# Reading changes to a minibinder against DHBP synthase

The target is bacterial 3,4-dihydroxy-2-butanone 4-phosphate (DHBP) synthase, an enzyme of riboflavin biosynthesis. The binding site consists mostly of loops, which present hydrophobic side chains alongside charged groups and exposed backbone.

Target sequence: MDFDTVEKAIEDIREGRMVIVADDEDRENEGDLVMAAAKVTPDHVNFMTKYGRGLICVALTDERADALDLPLMTQRNTDPQETAFTISVDAHRRFGVTTGISAQDRAKTIEVLTSLNSDPSDLRRPGHIFPLRAKPGGVLRRVGQTEASVDLARMADLPPVGVICEILNEDGTMARRRELKDFAVEHGLRFITVAQMVHISSQKPESYNALLRLNFQRSLESSTS

Starting binder, 90 residues: GDPAFDKLSPEDKARMRAWIEENFDMQLKDIQNAKAANPQVPQADYERWKNKFLRAAKKTLAGGGSMKGFKKAYAYMEKAVQRIEEAGAQ

Folding the sequences together gives this model.
């Protein structure tokens, strides 16, 4: 099975398109729709609910999640492979959100989660968006779609906030590699793996990877003005 | 059971279960609201779709409240809402 290059996936992320990111067949053997949270529209959310059918999660850095008071669902994370779910959220009703489940409402919630101007009172708990805490160090620290989505947004020079949605078949089973490839072809999406991202990240000079992350963080801070 | 769930402290198990129950209550309301907005959808179809969610939710809670079970029940909620809205638009 031929995968796309990570570079082409980064280009698509930068332009506001979704990509498919698969993990290892020996891990969860799942594929997620992934895009940058900064580029999400109601149409993207509708696509995820209709064709992905999984939870719509927003991957955040610890710093971002702390700023929004998004504690882990469990107090002890003794398994580093465990997905780091926080409490679920909806944007506050002052943003025009009603029940929180519509594509428009969920897109607004993602927007609030992404904005550096937001504070904890801008969110209601529980809700219909599922924030996740990404491990510092990204895919090199944890080989998962949560970290991959934040890394892709960061590499695309966007706020380091990812949106992910597991891809399920119509019968509720997880789509596997063949079905994911068919999905990618049908919808015109790049298809990459977390292993490809780990490989590329580990081959770059250590100073380059550190500079890339630092420069993006500085760009994010300046873009809030 | 779920090996990751079995490793949790009693406090974390209770917190996870409470989180799951709160989300299930909200998701049942989502299904009910979709039906209320689409009263023409046959009651039997609505009950069938709602009951798939309820059975998955009940099974998840009976098993102690795993994220795997939660995700399955959530998918049934999404599917139920979509089917009600599609049937109501016909």
């Amino acid at each position: 099975m031929d995968f796309d290059t990570v570079e082409k996936a980064i280009e698509d992320i930068r332009e506001g398109r979704m990509v498919i990111v698969a993990d290892d067949e020996d891990r969860e053997n799942e594929g997620d729709l992934v895009m940058a949270a900064a580029k999400v529209t109601p149409d993207h959310v509708n696509f995820m609910t209709k064709y992905g059918r999984g939870l719509i999660c927003v991957a955040l850095t610890d710093e971002r999640a702390d700023a929004l008071d998004l504690p882990l669902m469990t107090q002890r994370n003794t398994d580093p492979q465990e997905t780091a779910f926080t409490i679920s959220v909806d944007a506050h009703r002052r943003f025009g959100v009603t029940t929180g489940i519509s594509a428009q409402d969920r897109a607004k919630t993602i927007e609030v989660l992404t904005s550096l101007n937001s504070d904890p009172s801008d969110l209601r708990r529980p809700g219909h968006i599922f924030p996740l805490r990404a491990k510092p160090g990204g895919v090199l620290r944890r080989v998962g779609q949560t970290e991959a989505s934040v890394d892709l947004a960061r590499m695309a020079d966007l706020p380091p906030v990812g949106v992910i949605c597991e891809i399920l078949n119509e019968d509720g089973t997880m789509a596997r590699r063949r079905e994911l490839k068919d999905f990618a072809v049908e919808h015109g999406l790049r298809f990459i793996t977390v292993a490809q991202m780990v490989h590329i990240s580990s081959q770059k000079p250590e100073s380059y990877n550190a500079l890339l992350r630092l420069n993006f963080q500085r760009s994010l801070e300046s873009s809030t003005s | 059971g779920d090996p990751a769930f079995d490793k949790l402290s009693p406090e974390d198990k209770a917190r996870m279960r409470a989180w799951i129950e709160e989300n299930f209550d909200m998701q049942l309301k989502d299904i009910q609201n979709a039906k209320a907005a689409n009263p023409q959808v046959p009651q039997a179809d609505y009950e069938r779709w709602k009951n798939k969610f309820l059975r998955a939710a009940k099974k998840t809670l009976a098993g102690g409240g795993s994220m795997k079970g939660f995700k399955k029940a959530y998918a049934y909620m999404e599917k139920a809402v979509q089917r009600i809205e599609e049937a109501g638009a016909q």

Two binder helices supply most of the interface. Helix 2 runs from target Met73 and Thr74 to Pro126 and His128, while helix 4 covers target Leu55, Phe85 and Phe130 and reaches Arg106 and Glu166.

All structures and outcomes here come from computation, and none has been measured in an experiment. Each variant is made from the reference, the best design so far, and its changes carry forward only if it becomes the new reference. Residues belong to the binder unless identified as the target's.

## 1. What do R15D and Q82R do to the starting design?

Result: Predicted binding is greatly improved, and this variant becomes the reference. On helix 2, Arg15 lies against target Met73 and hydrogen-bonds to the backbone there and at target Leu72. Asp15 instead meets target Thr74 and the backbone of Gln75. On helix 4, Gln82 bonds to the backbone of target Thr49, whereas the longer Arg82 bonds to both Thr49 and Asn46 of the target.

Trp19 also gains a hydrogen bond to the backbone of target Thr86 while leaving target Ile87, and Leu8 leaves target Thr74. The new hydrogen bonds may explain the gain, but neither change can be credited alone.

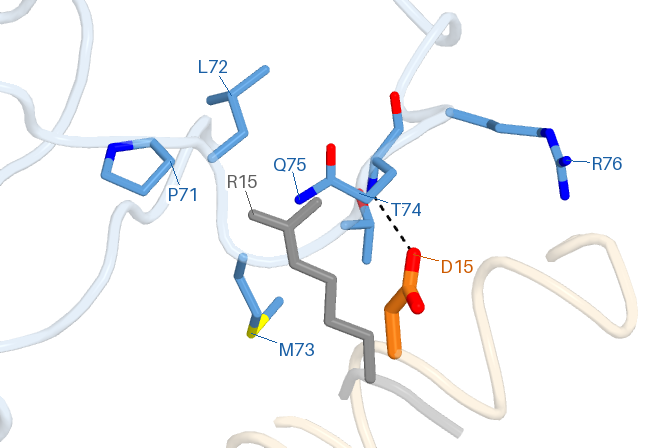
R15D, with the old side chain in gray, the new one in orange and target residues Pro71 to Arg76 in blue. Here and below, any dashes link polar atoms that lie close in one sampled model; the description keeps to bonds found in a majority of the models.

## 2. How does the binder fare with M16Q and Y74H?

Result: It is a far poorer predicted binder. In the reference, Met16 on helix 2 touches target Met73, and Tyr74 on helix 4 rests on target Leu55 and Phe130 while hydrogen-bonding to target Arg106. Both replacements are more polar, but the variant cannot be placed reliably on the target, so no new contacts explain the drop.

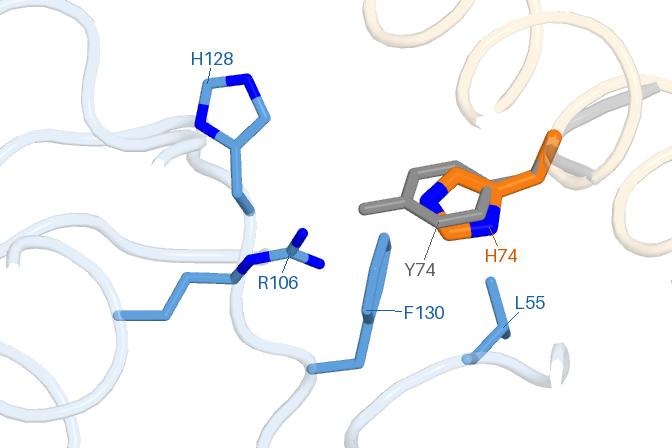
Y74H laid onto the reference pose, near target Leu55, Arg106, His128 and Phe130.

## 3. What follows from W19F and N23G?

Result: The variant is predicted to bind much worse. On helix 2, Trp19 contacts target Met73, Phe130 and the Thr86 backbone, and Asn23 hydrogen-bonds to target Ser88. The new pose is uncertain, but neither replacement can form a side-chain hydrogen bond, and glycine may also loosen the helix.

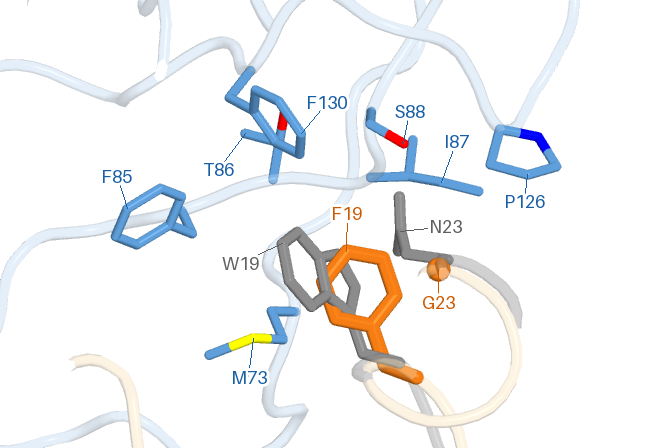
W19F and N23G overlaid on the reference pose, with target Met73, Thr86, Ser88 and Phe130.

## 4. What is the effect of M67F and M77W?

Result: Predicted binding is sharply reduced. These helix 4 methionines both touch hydrophobic side chains: Met67 meets target Met73 and Phe85, and Met77 meets target Ile101. Rigid, bulky rings may fit poorly where flexible chains sit, though there is no dependable pose to confirm a clash.

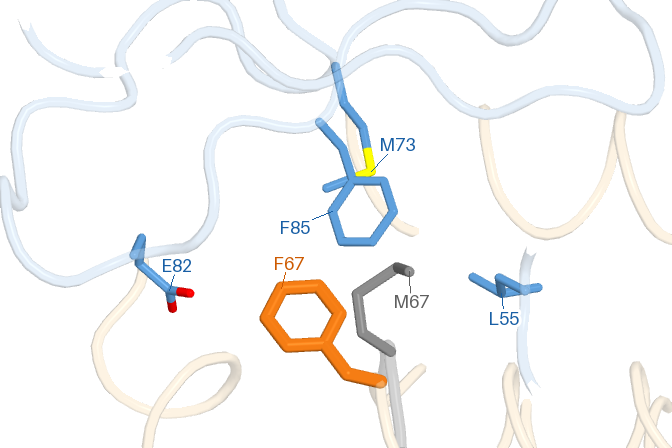
M67F laid onto the reference pose, near target Leu55, Met73 and Phe85.

## 5. Where do D15S and Q27M leave the design?

Result: It comes out far behind in the prediction. Both changes are on helix 2, where Asp15 engages target Thr74 and Gln75 and Gln27 has no lasting target contact. That makes the loss of aspartate the likelier cause, although the variant's placement is unresolved and Met27 could contribute.

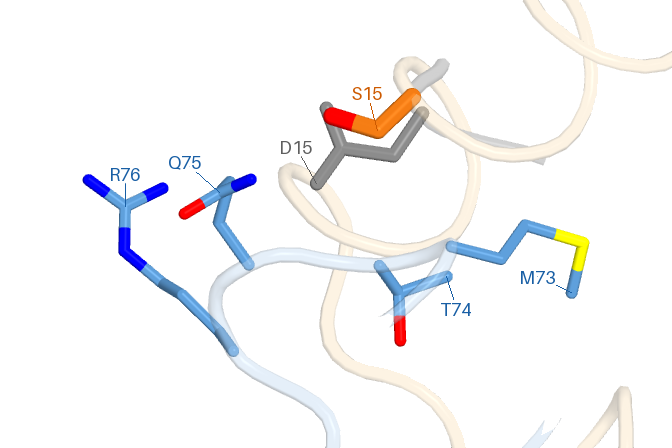
D15S overlaid on the reference pose, beside target Met73 to Arg76.

## 6. What happens with E11D and R82L?

Result: This is expected to be a much weaker binder. On helix 2, Asp11 keeps the contact of Glu11 with target Arg76 and adds a salt bridge. Leu82, however, loses the hydrogen bonds to target Asn46 and Thr49 and only grazes target Thr49 and Lys50. Asp15 also loses its backbone bond, and together these losses seem to outweigh the new charge pair.

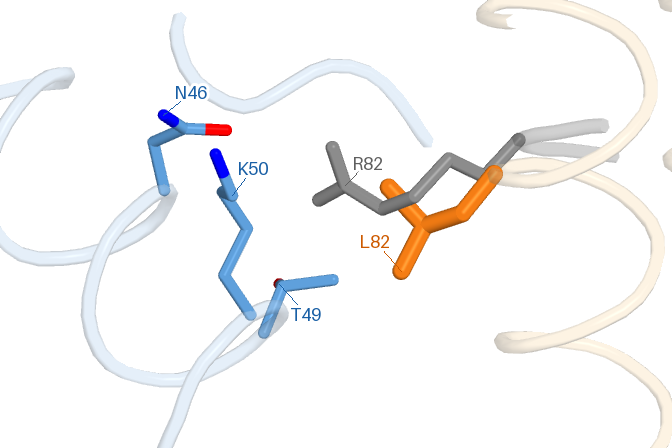
R82L beside target Asn46, Thr49 and Lys50.

## 7. How do A4L, D12H and E78V compare with the reference?

Result: The variant is predicted to bind far worse. On helix 1, Leu4 gives up alanine's faint contact with target Glu82. On helix 2, His12 touches target Thr74 and Arg76 as Asp12 does. On helix 4, Val78 loses the salt bridge to target Arg106 and most of the contact with target Thr49. Valine's poor fit to helices may matter, as may the accompanying loss of the bond from Asp15 to target Gln75.

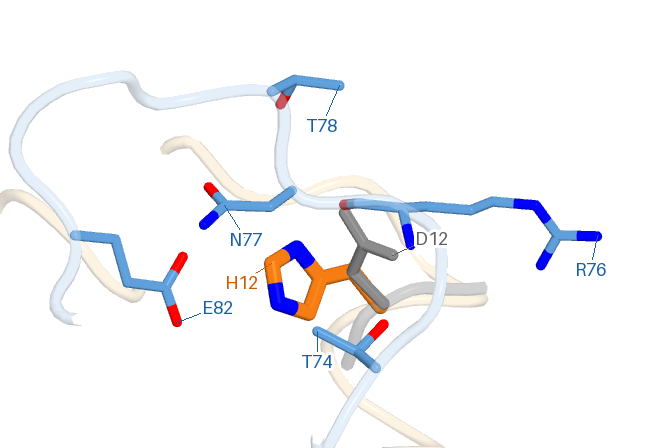
D12H among target Thr74, Arg76, Asn77 and Thr78.

## 8. What do L8P and E22W bring?

Result: Predicted binding is greatly reduced. Leu8 lies in a loop with no persistent target contact, while Glu22 on helix 2 leans on target Pro126. Tryptophan may be too large there, or proline may distort the loop. Without a reliable pose, the cause stays open.

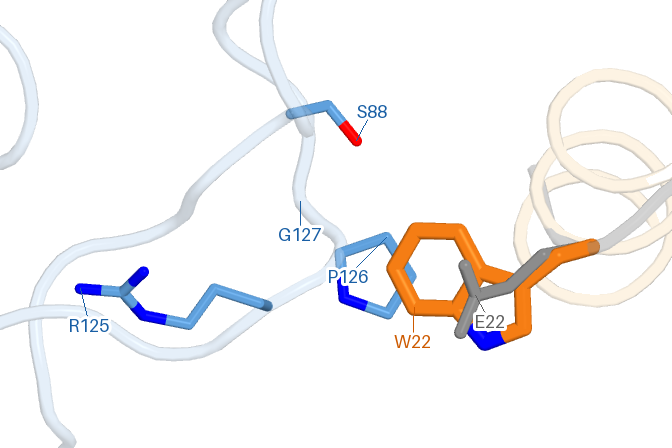
E22W laid onto the reference pose, near target Ser88, Arg125 and Pro126.

## 9. How does the design respond to D30G and E78P?

Result: It is a much poorer predicted binder. Asp30 on helix 2 touches target Ile101 and hydrogen-bonds to target His128, and Glu78 pairs with target Arg106. The new contacts are uncertain, but both carboxylates are gone, and glycine and proline could each destabilize a binding helix.

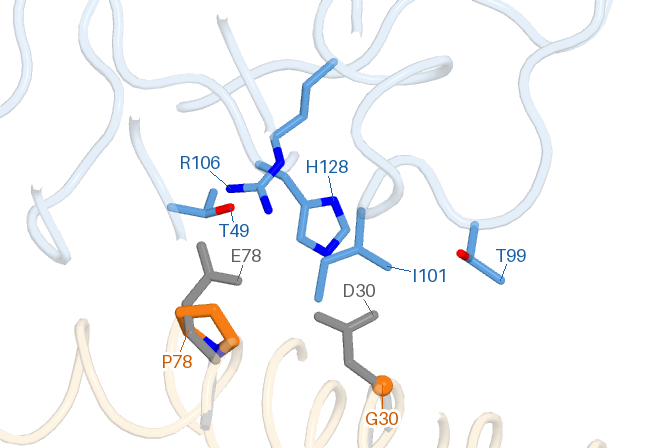
E78P and D30G overlaid on the reference pose, with target Thr49, Ile101, Arg106 and His128.

## 10. What comes of D12N, M16L and E78M?

Result: Predicted binding is essentially unchanged, and the reference stays. Asn12 keeps the contacts with target Thr74 and Arg76 and adds a bond to the latter's backbone. Leu16, like methionine, rests on target Met73. Met78 trades target Thr49 and the Arg106 salt bridge for contact with target Ile101. That bridge therefore seems dispensable when other contacts compensate.

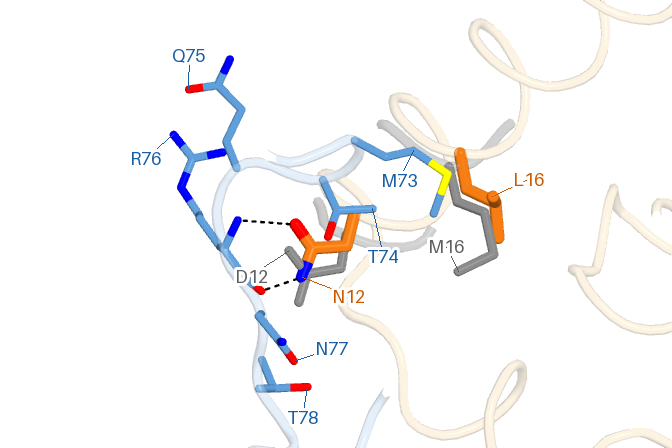
D12N and M16L along target residues Met73 to Thr78.

## 11. What is the outcome of M67E and K71R?

Result: The pair comes out far behind in the prediction. Met67 sits against target Met73 and Phe85, and nearby Lys71 on helix 4 lies along target Leu55 and Phe85 while pairing with target Glu166. No clear pose emerges. Burying glutamate among hydrophobic groups is plausibly costly, and arginine keeps the charge of lysine but alters its shape.

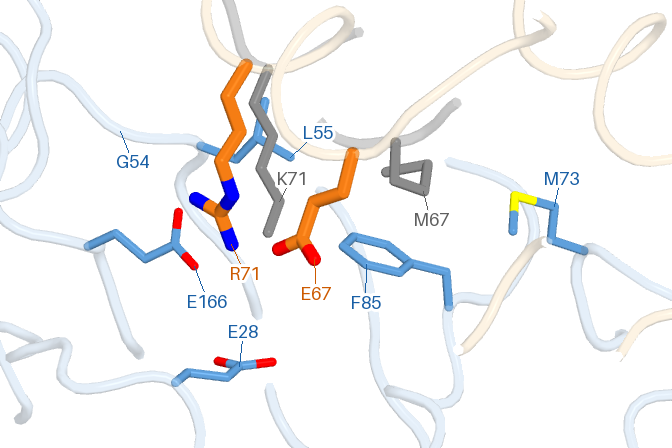
K71R and M67E laid onto the reference pose, near target Leu55, Met73, Phe85 and Glu166.

## 12. How do D15T and D30L affect the binder?

Result: It is expected to be a far weaker binder. The two helix 2 aspartates hydrogen-bond to the target's Gln75 backbone and His128, respectively. Threonine may not reproduce the first bond, and a leucine side chain cannot form the second. This is only an inference, since the variant's position is poorly defined.

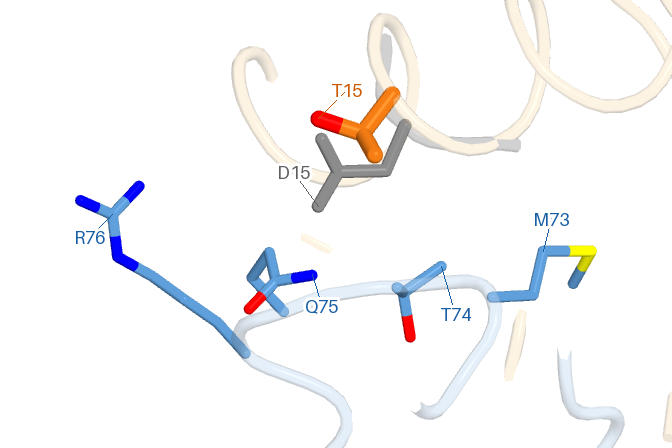
D15T overlaid on the reference pose, beside target Met73 to Arg76.

## 13. What happens with G1S, D12N and M16Q?

Result: The variant is a better predicted binder and becomes the reference. Ser1, like glycine, makes no stable target contact from the terminal loop. Asn12 stays on target Thr74, shifts its packing from target Arg76 to Thr78, and bonds to the Arg76 backbone. Gln16 keeps the contact with target Met73.

Neutral amides may suit this largely polar target loop, but no change is isolated. M16Q also appears in variant 2, so its effect seems to depend on the surrounding sequence.

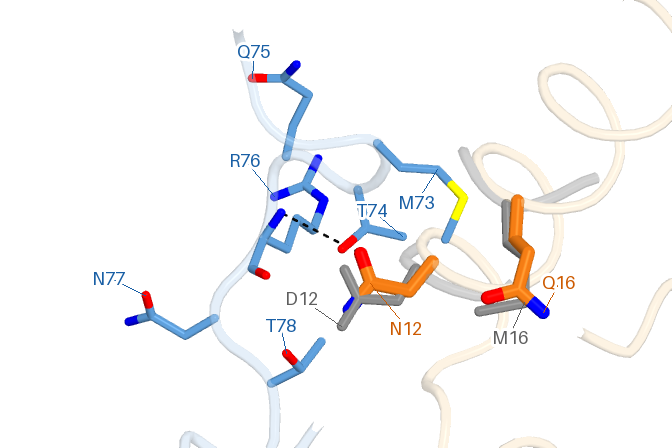
D12N and M16Q beside target Met73, Thr74, Arg76 and Thr78.

## 14. Where do K7Y, E22W and Y74H lead?

Result: Predicted binding is strongly reduced. Tyrosine cannot keep the salt bridge from Lys7, on helix 1, to target Asp79. The other changes replace Glu22 at target Pro126 and Tyr74 at target Leu55, Phe130 and Arg106. As in variant 8, E22W accompanies an unreliable pose, which casts suspicion on it without isolating it.

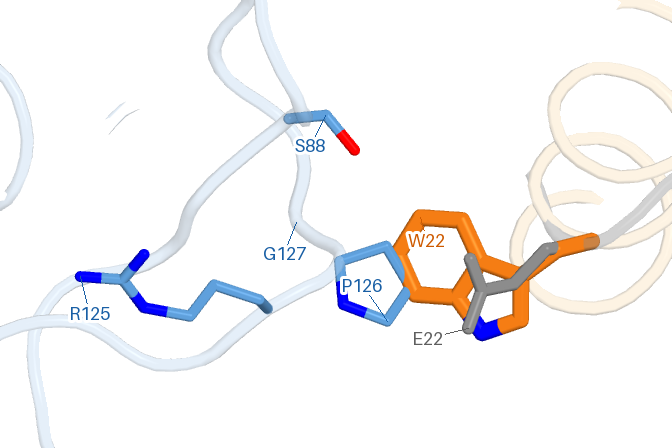
E22W overlaid on the reference pose, with target Ser88 and Arg125 to Gly127.

## 15. What is the effect of N12D and W19F?

Result: The variant comes out about level in the prediction, so the reference stands. Asp12 retains target Thr74 and the backbone bond, with packing moving from target Thr78 to Arg76. Phe19 keeps target Met73 and Phe130, swaps target Phe85 for Ile87, and loses the bond to target Thr86. An aromatic ring may be enough here, which points toward N23G as the greater problem in variant 3.

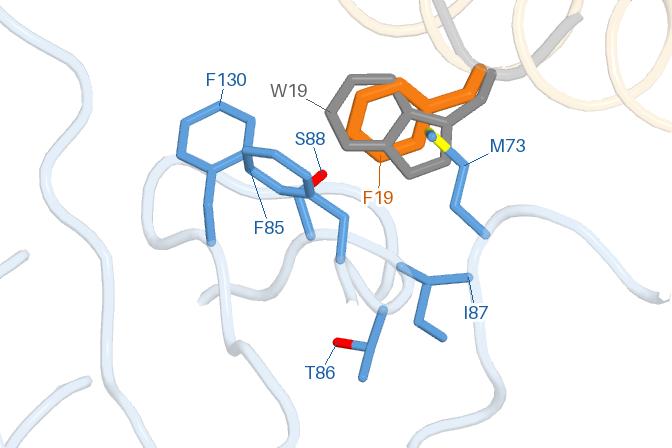
W19F among target Met73, Phe85, Thr86, Ile87 and Phe130.

## 16. How does the binder fare with F70M and E78D?

Result: It is predicted to bind much worse. Phe70 on helix 4 lies against target Leu55 and Phe130, and Glu78 reaches target Thr49 and Arg106. The variant has no trustworthy pose. Because variant 10 manages without the salt bridge, the missing ring is a plausible cause, though aspartate's shorter reach and lower helix propensity may also count.

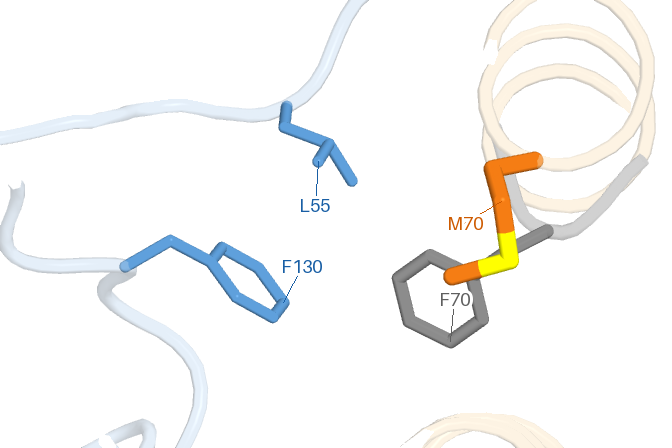
F70M laid onto the reference pose, against target Leu55 and Phe130.

## 17. What follows from Y74H and M77R?

Result: Predicted binding is improved, making this the new reference. His74 keeps a ring against target Leu55 and Phe130 but loses tyrosine's hydrogen bond to target Arg106. Arg77 touches target Ile101 as methionine does, while bringing a positive charge close to that same target arginine.

A lost bond and neighboring like charges do not explain an improvement. Y74H also occurs in variants 2 and 14, so its partner here may matter, but M77R is never tested alone.

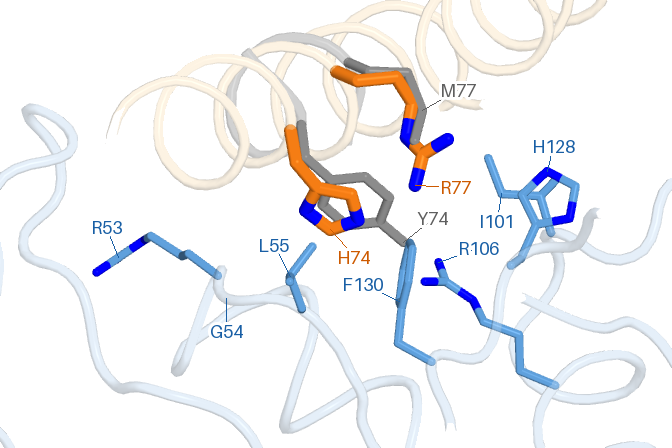
Y74H and M77R near target Leu55, Ile101, Arg106 and Phe130.

## 18. What do N12M and V81L do?

Result: The variant comes out far behind in the prediction. In the reference, Asn12 touches target Thr74, and Val81 on helix 4 touches target Ile101. Methionine may suit the polar loop poorly, or leucine may crowd the target isoleucine. The pose is too uncertain to tell.

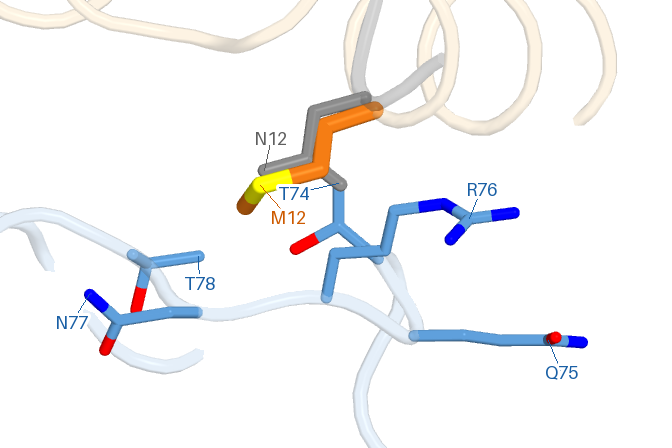
N12M overlaid on the reference pose, along target Thr74 to Thr78.

## The resulting design

Variant 17 is the best overall and a far better predicted binder than the start, with a confidently modelled interface. It carries D12N, R15D, M16Q, Y74H, M77R and Q82R at the interface, plus G1S at the terminus.

Final sequence: SDPAFDKLSPENKADQRAWIEENFDMQLKDIQNAKAANPQVPQADYERWKNKFLRAAKKTLAGGGSMKGFKKAHAYREKAVRRIEEAGAQ

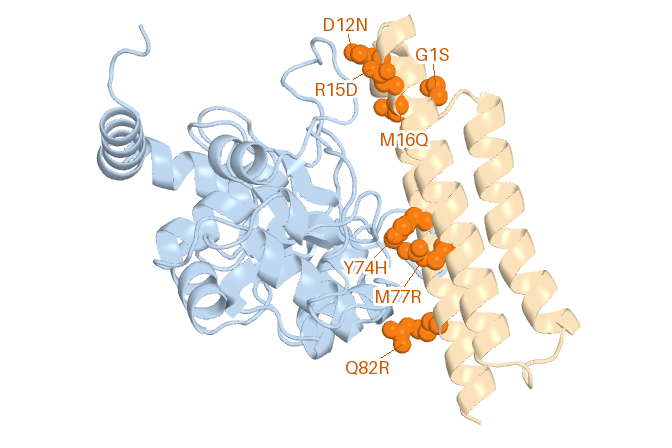
The whole final complex, with the target in pale blue, the binder in pale orange and side chains that differ from the start as orange spheres.

## What this target wants from a binder

The predictions favor a hydrophobic center over target Leu55, Met73, Phe85 and Phe130. The binder supplies it with tryptophan or phenylalanine at 19, flexible Met67 and aromatic Phe70. Position 74 adds another ring, either tyrosine or, alongside Arg77, histidine.

Around that center, they favor well-placed polar groups: Asp15 at the target's Gln75 backbone, Asn23 at target Ser88, Asp30 at target His128, Lys71 at target Glu166, and Arg82 at target Asn46 and Thr49. Depending on context, position 12 accepts asparagine or aspartate, 16 accepts methionine, leucine or glutamine, and 78 accepts glutamate or methionine.

The predictions argue against glycine or proline in the binding helices, added aromatic bulk at 22, 67 or 77, a negative charge at 67, and hydrophobic replacements at 12, 30 or 82. Every variant combines changes, so each of these preferences is an inference from combinations.